An Antibody Fv Meets a DUF6980 Domain, One Swap at a Time

The target is a DUF6980 domain-containing protein from Acidobacteriaceae, possibly one domain of a longer chain. The binder is an antibody Fv, a paired heavy and light variable domain. Every structure and every outcome here is computed by a model, not measured at the bench, so whether any of these designs really binds is unknown.

Target sequence: MRLDKHCCELMATNLAAGETAILYVPKFREYGIRVLDGGSSFIVIEHCPWCGKMLPSRIRDAWFRQIESLGFEMGDEAIPTEFLSDAWWKARPQP

Starting design: VH: QVQLQQSGPELVRPGVSVKISCKGSGYTFLFESAHWVKQSHAKSLEWIGVFSFTIEFGNYNQKFKGRATMTVDKSSSTAYMELARLTSEDSAIYYCARLLFDLDENDDDIYWGQGTSVTVSS VL: DIVLTQSPASLAVSLGQRATISCRASESLLSSGKNYLNWFQQKPGQPPKLLISAASTRESGVPARFIGSGSGTDFSLNIHPVEEDDTAMYFCQQTKSKNRTFGGGTKLEIK

Co-folded model of the target and the binder:
Amino acid sequence: MRLDKHCCELMATNLAAGETAILYVPKFREYGIRVLDGGSSFIVIEHCPWCGKMLPSRIRDAWFRQIESLGFEMGDEAIPTEFLSDAWWKARPQP
Amino acid sequence: QVQLQQSGPELVRPGVSVKISCKGSGYTFLFESAHWVKQSHAKSLEWIGVFSFTIEFGNYNQKFKGRATMTVDKSSSTAYMELARLTSEDSAIYYCARLLFDLDENDDDIYWGQGTSVTVSS
Amino acid sequence: DIVLTQSPASLAVSLGQRATISCRASESLLSSGKNYLNWFQQKPGQPPKLLISAASTRESGVPARFIGSGSGTDFSLNIHPVEEDDTAMYFCQQTKSKNRTFGGGTKLEIK
């Protein structure tokens, strides 16, 4: 069974297949289209190309602020593994 | 409206421990951490440490390591800081400051409790 | 620990004038293009309030008359024009190291 839910099944299928330029960065909740320049850059997208729904906002800046608040720098090997995936931001019931 | 309520004033003798609470209400967040700050009578500020609710990990100021213990109770949204082996130099106001991340707004901010006065009398 | 030395310890400024508070760090707070220096304001009877992050970035709701500047080891907070509501203690804080430290504070009084 597929692990991630996205705005629609076509987004989820295309991300899993890896046959298009569409990408997803789970720790930043960030969607993009690879730039074909031989590097690793991509253009952030805000809507799904299949269903048209607005994608969740990216949380890249929040990620940096949170790890810095806990005393870590980017690239620090001691960064908890939750921050290397979507685990740090996935919802849990709050009181 | 976000509110952080700290436990009330403490008057204690040297050598004992105190445990201060900091209860949050009025929000829903996916990631939380609490900082603890000591303000002595001379108004100087000292950072005691930070503890994350989400990953249950903390970093302590070396000066307080071994005496300060930070814990959390996720179900009540309450952070705790216990300070052991108190001396008169520990008489101070202790603040909690919490970094609250609102995933729905993709926004975070820092909120402060009202402070807890601890008086260590001989 | 990184030591932060604030000066002056106290100053009295007339309404509408300029207040300048300095903070000197025992080592550079610049890392990867960012200065890890914050400014806090603490009004009487209140907890500290974050005014400036990253040496010069004003936090939401902070008036434009609060200006942070500096880089590396030397930083300043300028308040111009000074208003009566600015009577407070002001602290710099470094967050470059895990052991965060504060400056000794500067008391601002309006005369």
């Amino acid at each position: 069974m597929r692990l991630d839910k996205h705005c629609c099944e076509l987004m989820a299928t295309n991300l899993a297949a890896g046959e298009t330029a569409i990408l997803y960065v789970p720790k930043f909740r960030e969607y993009g289209i690879r730039v074909l320049d031989g590097g690793s850059s991509f253009i952030v997208i805000e809507h799904c190309p299949w269903c048209g729904k607005m994608l969740p906002s990216r949380i890249r800046d929040a990620w940096f602020r949170q790890i810095e608040s806990l005393g870590f720098e980017m690239g620090d090997e001691a960064i908890p593994t939750e921050f290397l995936s979507d685990a740090w931001w996935k919802a849990r019931p709050q009181p | 409206q976000v509110q952080l309520q700290q436990s009330g004033p403490e008057l204690v003798r040297p050598g004992v421990s105190v445990k201060i609470s900091c209860k949050g209400s009025g929000y829903t967040f996916l990631f939380e951490s609490a900082h603890w700050v000591k303000q002595s009578h001379a108004k100087s500020l000292e950072w005691i440490g930070v503890f994350s609710f989400t990953i249950e990990f903390g970093n302590y100021n070396q000066k307080f390591k071994g005496r300060a213990t930070m814990t959390v109770d996720k179900s009540s949204s309450t952070a705790y800081m216990e300070l052991a082996r108190l001396t008169s130099e520990d008489s101070a106001i202790y603040y909690c400051a919490r970094l609250l991340f609102d995933l729905d707004e993709n926004d975070d901010d820092i909120y402060w409790g009202q402070g807890t006065s601890v008086t260590v009398s001989s | 620990d990184i030591v932060l030395t604030q000066s002056p310890a106290s100053l009295a400024v007339s309404l509408g004038q300029r207040a300048t508070i300095s903070c000197r760090a025992s080592e550079s707070l610049l890392s990867s293009g960012k200065n890890y220096l914050n400014w806090f304001q603490q009004k009487p009877g209140q907890p500290p309030k974050l005014l400036i992050s990253a040496a010069s970035t004003r936090e939401s709701g902070v008036p434009a008359r609060f200006i942070g500047s500096g880089s590396g080891t030397d930083f300043s907070l300028n308040i111009h024009p000074v208003e009566e509501d600015d009577t407070a203690m002001y602290f710099c804080q470094q967050t470059k190291s895990k052991n965060r430290t504060f400056g000794g504070g500067t008391k601002l009084e309006i005369k």

Residues are numbered sequentially along each chain as shown, not by an antibody scheme.

The starting antibody sits on the target helix that carries Ala62, Arg65, Gln66, Glu68, Ser69 and Leu70, and reaches Pro80 to Phe83 and the tryptophans Trp88 and Trp89. Heavy Phe31, Ile55, Phe57, Phe101 and Leu103 supply most of the greasy contact, and heavy Val50 and Ser52 rest on Leu70. Polar contacts frame them: heavy Asp108 pairs with target Arg65, light Lys34 pairs with target Glu68, and the side chains of heavy Asn59 and light Arg100 hydrogen-bond to the helix backbone. Each trial below alters the current lead, which changes only when a trial beats it.

What happens if heavy Ser33 to Asp, in CDR-H1, is joined by light Lys98 to Arg, in CDR-L3? The pair is computed to be neutral, and the current lead stays. Ser33 only grazes target Ser69 and Leu70, whereas Asp33 hydrogen-bonds to Ser69 and packs on Leu70. Arg98 keeps the old lysine's contact with Gly71 and adds Phe72 and a salt bridge to Asp76. Meanwhile heavy Phe101 leaves Ala62 and Trp88 for Arg65 and Gln66, a loss that may offset the gains.

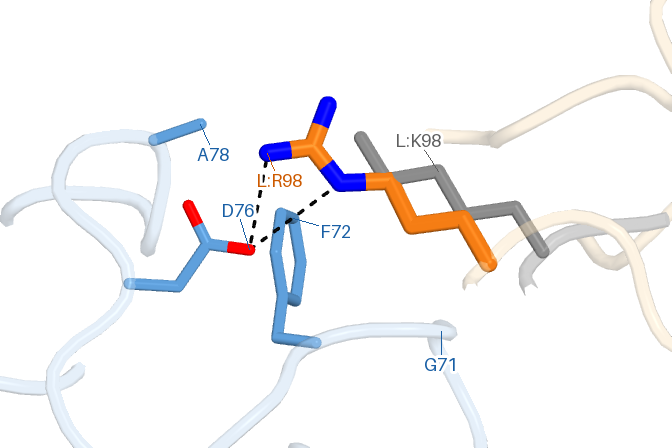
Light Lys98 to Arg near target Gly71, Phe72, Asp76 and Ala78, with the old side chain in gray, the new one in orange and the target in blue. In every panel, a dashed line is a polar contact in that particular model; the description keeps to bonds found in a majority of the models.

Can heavy Phe31 to Ile, heavy Phe101 to Met and light Lys96 to Arg improve matters together? This trial is also computed to be neutral, so nothing carries forward. Ile31 trades target Phe83 for Trp88 and Trp89 while keeping Gln66. Met101 holds Ala62 but swaps Ile59 and Trp88 for Arg65 and Gln66. Arg96 gains a salt bridge with Glu73. The likely reading is that one set of greasy contacts replaces another of similar worth.

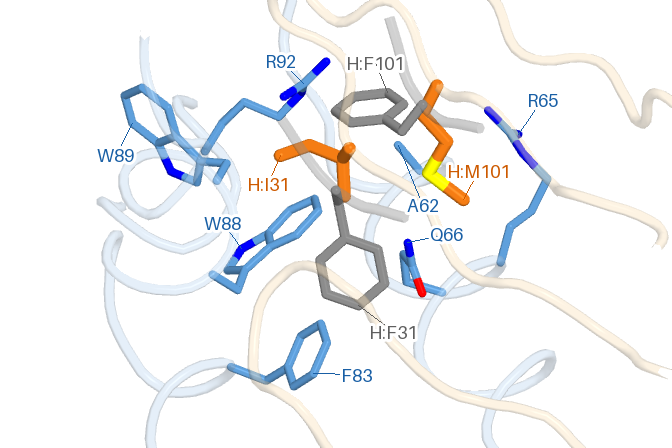
Heavy Phe31 to Ile and Phe101 to Met beside target Ala62, Arg65, Gln66, Phe83, Trp88, Trp89 and Arg92.

Does it matter if heavy Phe29 becomes Asn in CDR-H1 and heavy Leu100 becomes Phe in CDR-H3? Hardly: the swaps are computed to be neutral and are set aside. Phe29 has only a glancing contact with target Gln94, Asn29 a similar one with Pro93, and residue 100 has no lasting contact either way. Little was at stake at these positions, which probably explains the result, though light Tyr36 does lose its hydrogen bond to Glu68.

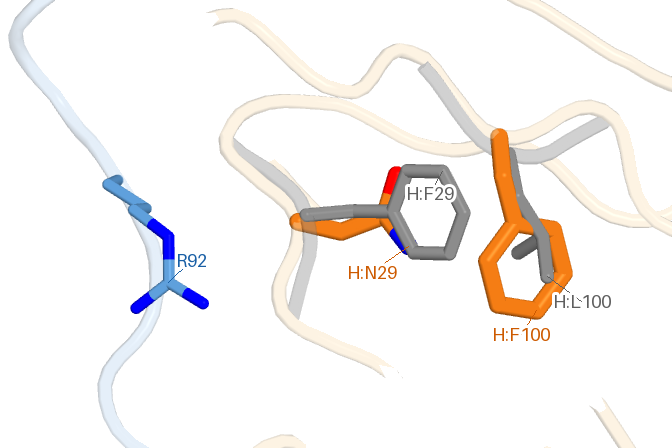
Heavy Phe29 to Asn and Leu100 to Phe, with target Arg92 drawn.

How does the interface take three swaps at packing positions, heavy Val50 to Pro, Phe57 to Tyr and Phe101 to Asn? The combination is computed to be unfavorable, and the current lead is kept. In the lead, Val50 rests on target Leu70, Phe57 on Phe72, and Phe101 on Ile59, Ala62 and Trp88. The model gives no trustworthy arrangement for the variant, so its contacts cannot show which swap does the harm.

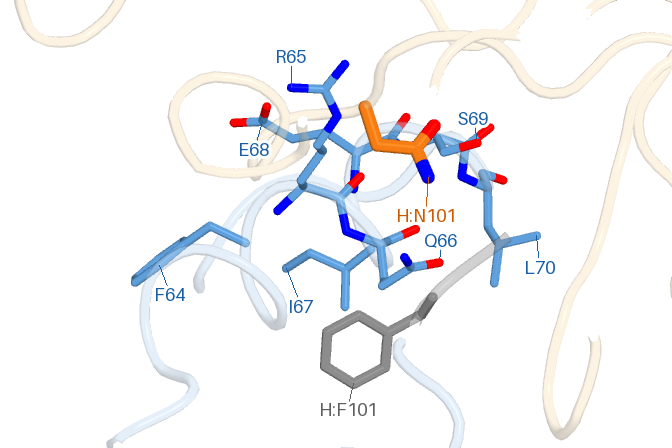
Heavy Phe101 to Asn, laid onto the earlier design's pose, near target Phe64, Arg65, Gln66, Ile67, Glu68, Ser69 and Leu70.

What about heavy Asn59 to Ile in CDR-H2 with light Lys34 to Arg in CDR-L1? Together they are computed to be unfavorable, and neither is kept. Asn59 uses its side chain to hydrogen-bond to the backbone of target Leu70, and isoleucine's side chain cannot. Lys34 pairs with Glu68, and arginine keeps that positive charge, so the loss at 59 looks the likelier cost. The model does not settle on a reliable pose, and the swaps were not tested apart.

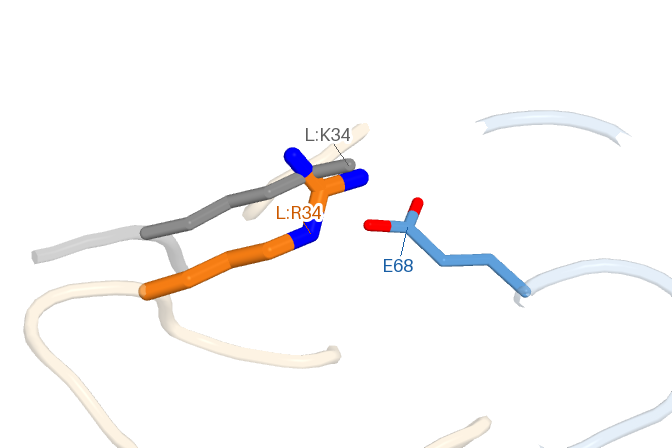
Light Lys34 to Arg facing target Glu68.

Would proline suit heavy position 29, and a larger ring heavy position 103, as Phe29 to Pro and Leu103 to Phe? The pair is computed to be unfavorable, and the lead stands. Pro29 makes only slight contact with target Pro93. Phe103 stays on Trp89 but lets go of Arg29 and Ile59, and heavy Asn106 loses its hydrogen bond to the backbone of Arg58. Phenylalanine may simply be too bulky for the spot leucine fills, though Pro29 could share the blame.

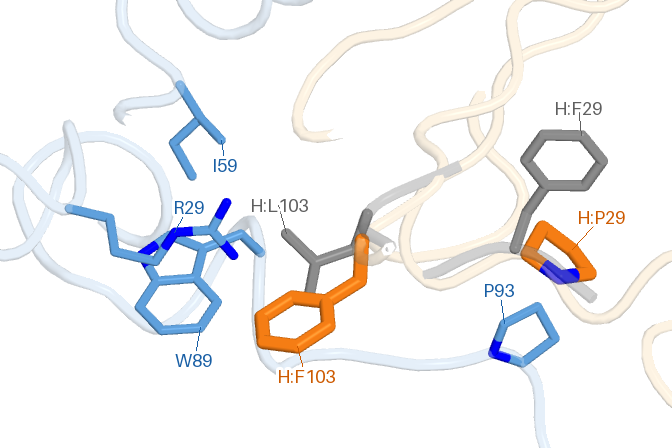
Heavy Leu103 to Phe and Phe29 to Pro around target Arg29, Ile59, Trp89 and Pro93.

Could CDR-H2 be rebuilt with heavy Ser52 to Ile, Ile55 to Arg and Phe57 to Leu? This trial is computed to be strongly unfavorable, and the lead is unchanged. Ser52 sits on target Leu70, Ile55 on Pro80, Glu82 and Phe83, and Phe57 on Phe72. No dependable pose emerges for the variant. Putting a charged arginine where a greasy isoleucine met Pro80 and Phe83 is a plausible cause, but three swaps together leave it unproven.

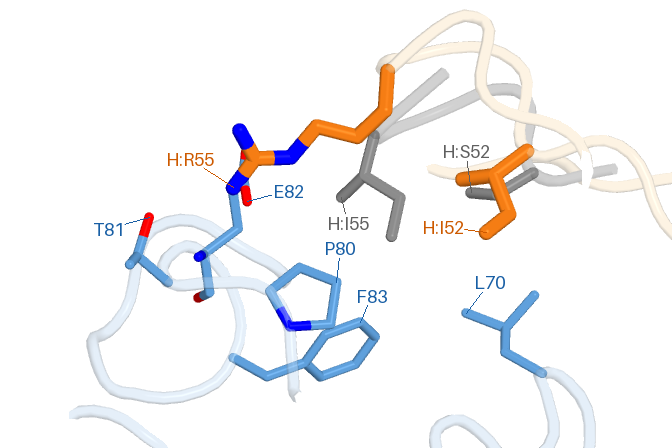
Heavy Ile55 to Arg and Ser52 to Ile, laid onto the earlier design's pose, near target Leu70, Pro80, Thr81, Glu82 and Phe83.

Is heavy Leu99 to Ile, a small change in CDR-H3, tolerated alongside light Lys34 to Leu? The result is computed to be strongly unfavorable, and the lead is retained. Leu99 only brushes target Arg65, Gln66 and Ser69. Lys34 holds a salt bridge with Glu68, which uncharged leucine cannot make, so that loss is the likelier suspect. Again the model offers no pose firm enough to check.

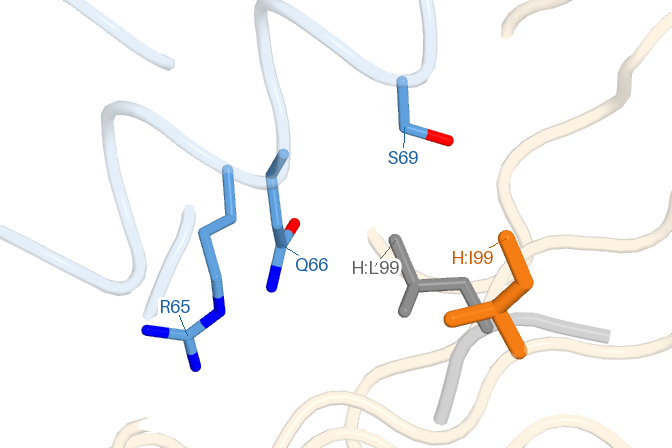
Heavy Leu99 to Ile near target Arg65, Gln66 and Ser69.

What do heavy Glu32 to His, in CDR-H1, and light Lys98 to Asn, in CDR-L3, do to the design? They are computed to be strongly unfavorable, and the lead remains. Glu32 has no steady contact with the target, and Lys98 rests only on Gly71. The variant's pose is unreliable, and the lead's contacts do not explain so large a drop.

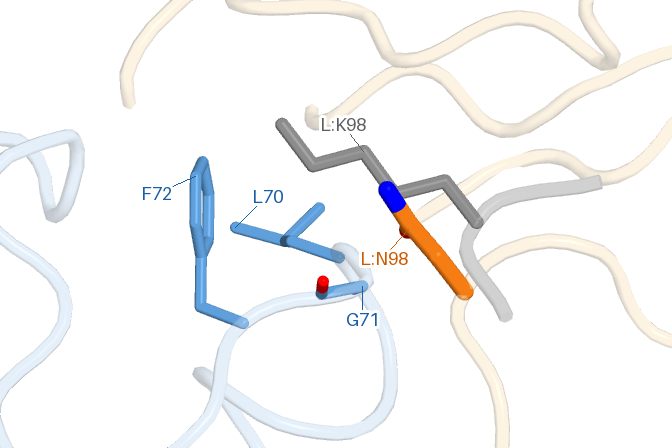
Light Lys98 to Asn near target Leu70, Gly71 and Phe72.

Can heavy Phe101 to Ile, heavy Asp109 to Lys and light Lys98 to Ser be absorbed at once? They can, being computed to be neutral, but they do not replace the lead. Ile101 packs on target Ala62, Arg65 and Gln66, Ser98 stays on Gly71, and residue 109 touches nothing steadily before or after. The whole pose shifts. Heavy Phe31 gains Arg92 and Phe57 gains Pro80, while His35 loses its hydrogen bond to Ser69 and Asn106 its bond to the backbone of Arg58. Gains and losses seem to balance.

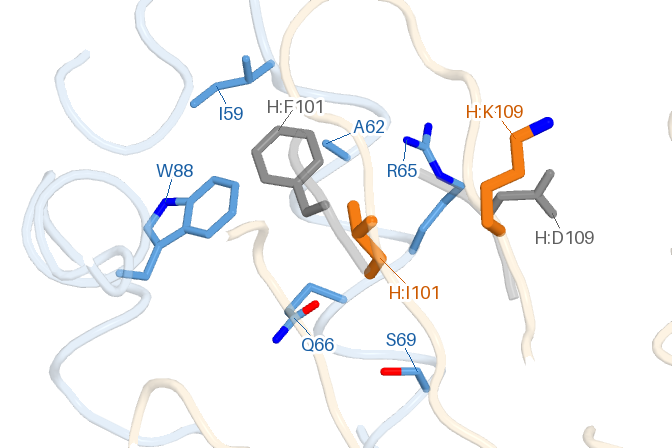
Heavy Phe101 to Ile and Asp109 to Lys near target Ile59, Ala62, Arg65, Gln66, Ser69 and Trp88.

Does a smaller side chain work at heavy position 31, with Phe31 to Val paired with light Lys98 to Arg? The pair is computed to be favorable, so both swaps enter the current lead. Val31 keeps target Gln66 and exchanges Phe83 for Trp88, which heavy Thr54 now also touches. Arg98 has no steady contact in this model. Val31 may be the more useful half, since a compact greasy residue suits the tryptophan, but the trial does not separate them.

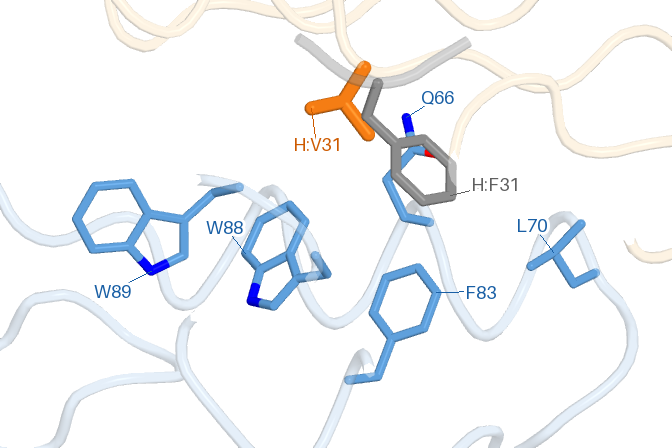
Heavy Phe31 to Val beside target Gln66, Leu70, Phe83, Trp88 and Trp89.

From this new lead, what do heavy Leu30 to Thr, in CDR-H1, and heavy Ile110 to Val, in CDR-H3, change? Very little: they are computed to be neutral and are not adopted. Thr30 comes only marginally near target Arg92, where Leu30 had no lasting contact, and residue 110 touches nothing on the target in either form. With so little contact to alter, a flat result is unsurprising.

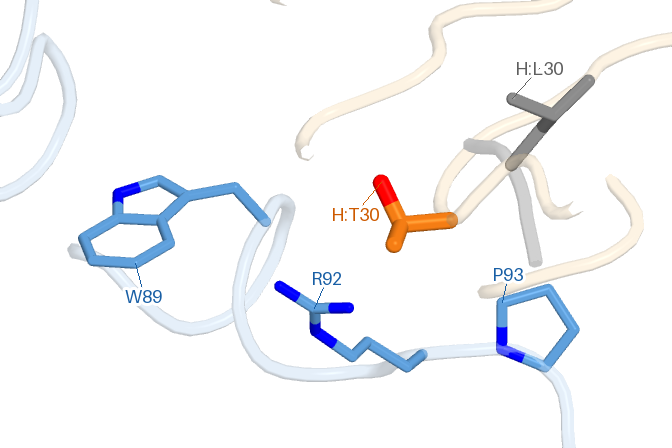
Heavy Leu30 to Thr near target Trp89, Arg92 and Pro93.

What if CDR-H1 takes two acids, heavy Phe29 to Asp and Ser33 to Asp, while heavy Phe53 in CDR-H2 becomes Leu? The trio is computed to be favorable, and all three swaps join the current lead. Phe29 barely met target Pro93, while Asp29 forms a salt bridge with Arg92 and further hydrogen bonds along Arg92, Pro93 and Gln94. Asp33 bonds to Gln66 as well as Ser69, and packs on Leu70. Residue 53 makes no steady contact before or after. A negative charge facing Arg92 is a sensible explanation, though the swaps arrive together.

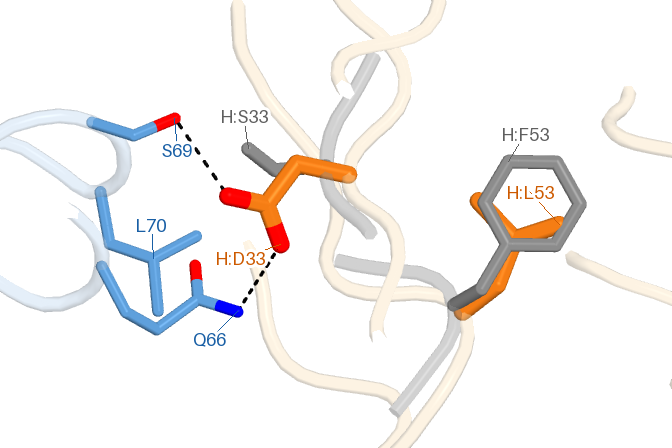
Heavy Ser33 to Asp and Phe53 to Leu near target Gln66, Ser69 and Leu70.

Can the new Asp33 give way to Leu, with heavy Phe57 to Leu and Phe101 to Ser alongside? The trial is computed to be neutral, and the lead holds. Leu33 replaces hydrogen bonds with packing on target Gln66, Ser69 and Leu70. Leu57 keeps Pro80 but loses Phe72, and Ser101 hydrogen-bonds to Gln66 where Phe101 packed on it and Arg65. Asp29 also loses some hydrogen bonds. New contacts appear to make up for lost ones.

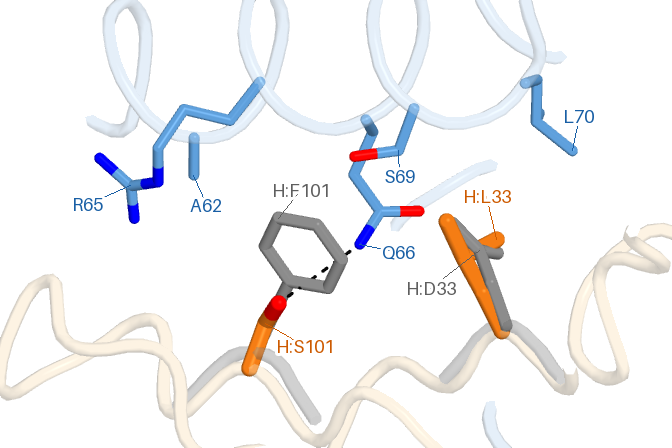
Heavy Asp33 to Leu and Phe101 to Ser near target Ala62, Arg65, Gln66, Ser69 and Leu70.

How do two slimmer residues in CDR-H3 fare, heavy Phe101 to Ile and Ile110 to Val? They are computed to be favorable, and both become part of the current lead. Ile101 still packs on target Gln66 but no longer on Arg65, and residue 110 stays clear of the target. Val31 regains Gln66, and His35 adds a hydrogen bond to the backbone of Ser69, yet Asp29 gives up two of its hydrogen bonds. The contacts alone do not clearly account for the gain.

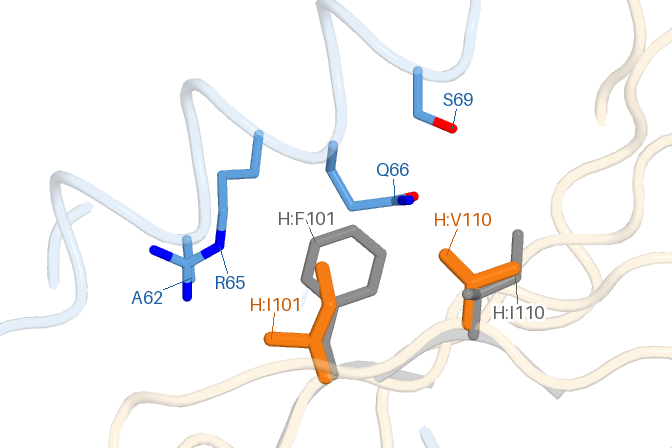
Heavy Phe101 to Ile and Ile110 to Val near target Ala62, Arg65, Gln66 and Ser69.

Does the light chain still matter, if Lys34 becomes Pro and Arg100 becomes Ala? It seems to, as the pair is computed to be unfavorable and is dropped. Lys34 pairs with target Glu68, and Arg100's side chain hydrogen-bonds to the backbone of Glu68 and Ser69. Neither replacement keeps any steady contact. Losing both polar anchors is the probable reason, with their shares unknown.

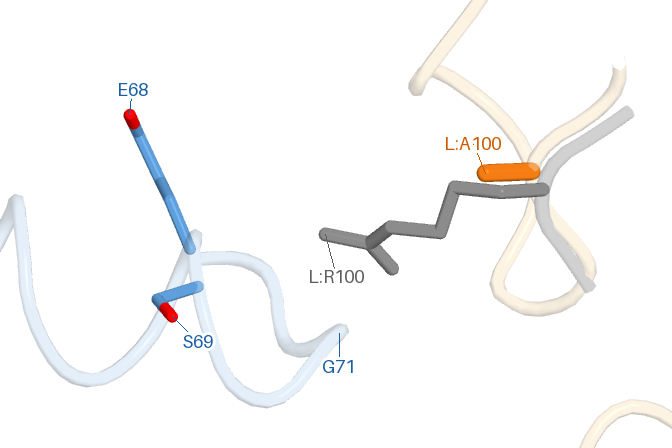
Light Arg100 to Ala near target Glu68, Ser69 and Gly71.

What follows from heavy Leu30 to Thr, tried again, with heavy Asp107 to Thr in CDR-H3? The trial is computed to be neutral, leaving the lead in place. Residue 30 skims target Arg92 and Pro93 in both forms, and Asp107 gives up only a faint contact with Arg65. Asp29 loses its backbone pairing with Pro93 but, by this prediction, at no clear cost.

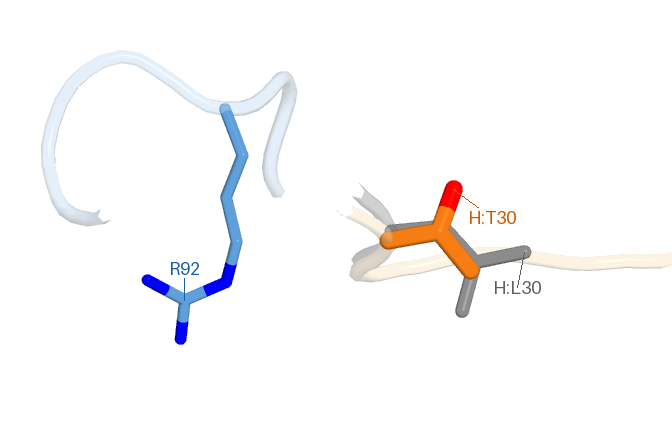
Heavy Leu30 to Thr near target Arg92.

Could an acid at the heart of CDR-H3 exploit nearby arginines, with heavy Leu103 to Asp and Asp107 to Ser? The swaps are computed to be strongly unfavorable, and the lead is not displaced. Asp103 does form salt bridges with target Arg29 and Arg92, and keeps Ile59. But it gives up the packing on Trp89, and Asp29 loses its own salt bridge with Arg92. Residue 107 barely contacts Arg65 either way. Trading greasy packing for a charge already supplied by Asp29 is the likely fault.

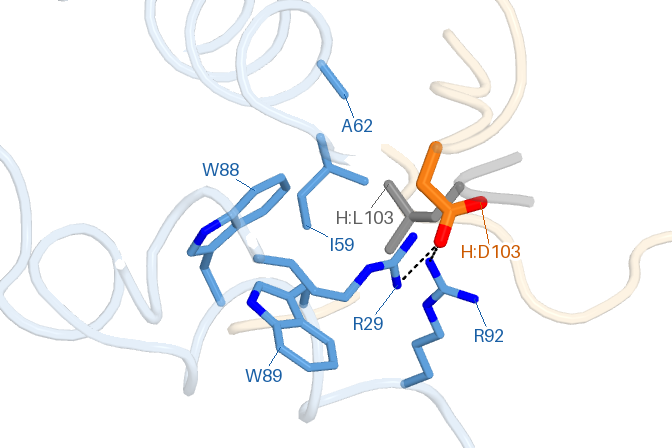
Heavy Leu103 to Asp near target Arg29, Ile59, Ala62, Trp88, Trp89 and Arg92.

The lead therefore stands as the overall best, and is predicted to be far better than the start. It carries heavy Asp29, Val31, Asp33, Leu53, Ile101 and Val110, and light Arg98, which in the final model pairs with target Asp76 and hydrogen-bonds to the backbone of Gly71.

Final design: VH: QVQLQQSGPELVRPGVSVKISCKGSGYTDLVEDAHWVKQSHAKSLEWIGVFSLTIEFGNYNQKFKGRATMTVDKSSSTAYMELARLTSEDSAIYYCARLLIDLDENDDDVYWGQGTSVTVSS VL: DIVLTQSPASLAVSLGQRATISCRASESLLSSGKNYLNWFQQKPGQPPKLLISAASTRESGVPARFIGSGSGTDFSLNIHPVEEDDTAMYFCQQTKSRNRTFGGGTKLEIK

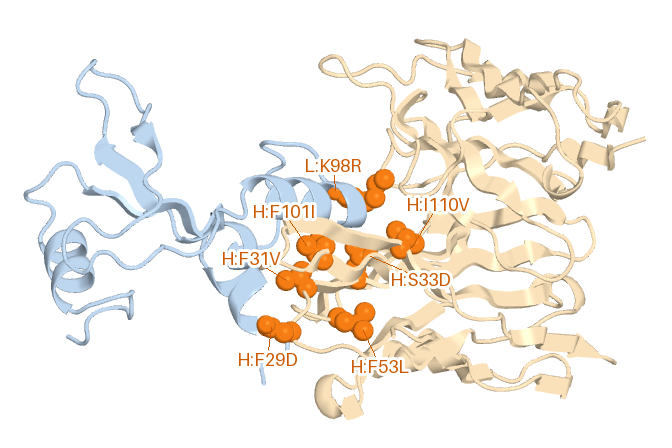
The whole final complex, with the target in pale blue, the binder in pale orange and the side chains that differ from the start as orange spheres.

What does this target want from a binder? The predictions favor a greasy center with charged and polar contacts around it. Heavy Leu103 is best left as leucine: both trials that replaced it, with phenylalanine or aspartate, lost ground, though each carried a second swap. Heavy 31 accepts compact greasy residues against Gln66 and Trp88, with valine in the best design. Heavy 101 is forgiving, taking methionine, serine or isoleucine, and isoleucine is the one carried forward. Heavy Ile55 should probably stay greasy, facing Pro80 and Phe83.

Around that center, an acid at heavy 29 suits Arg92, and heavy 33 can hold the helix through either aspartate or leucine. Heavy Asn59 and light Lys34 and Arg100 are worth keeping for their polar hold on Glu68, Ser69 and Leu70; every trial that altered them fared worse, always in company. At light 98, arginine is in the best design and serine is tolerated, while the trial with asparagine failed for reasons the contacts do not show. The things to avoid, on these predictions, are uncharged residues at light 34, a charge in place of heavy Leu103, and several simultaneous changes to the packing residues of CDR-H2.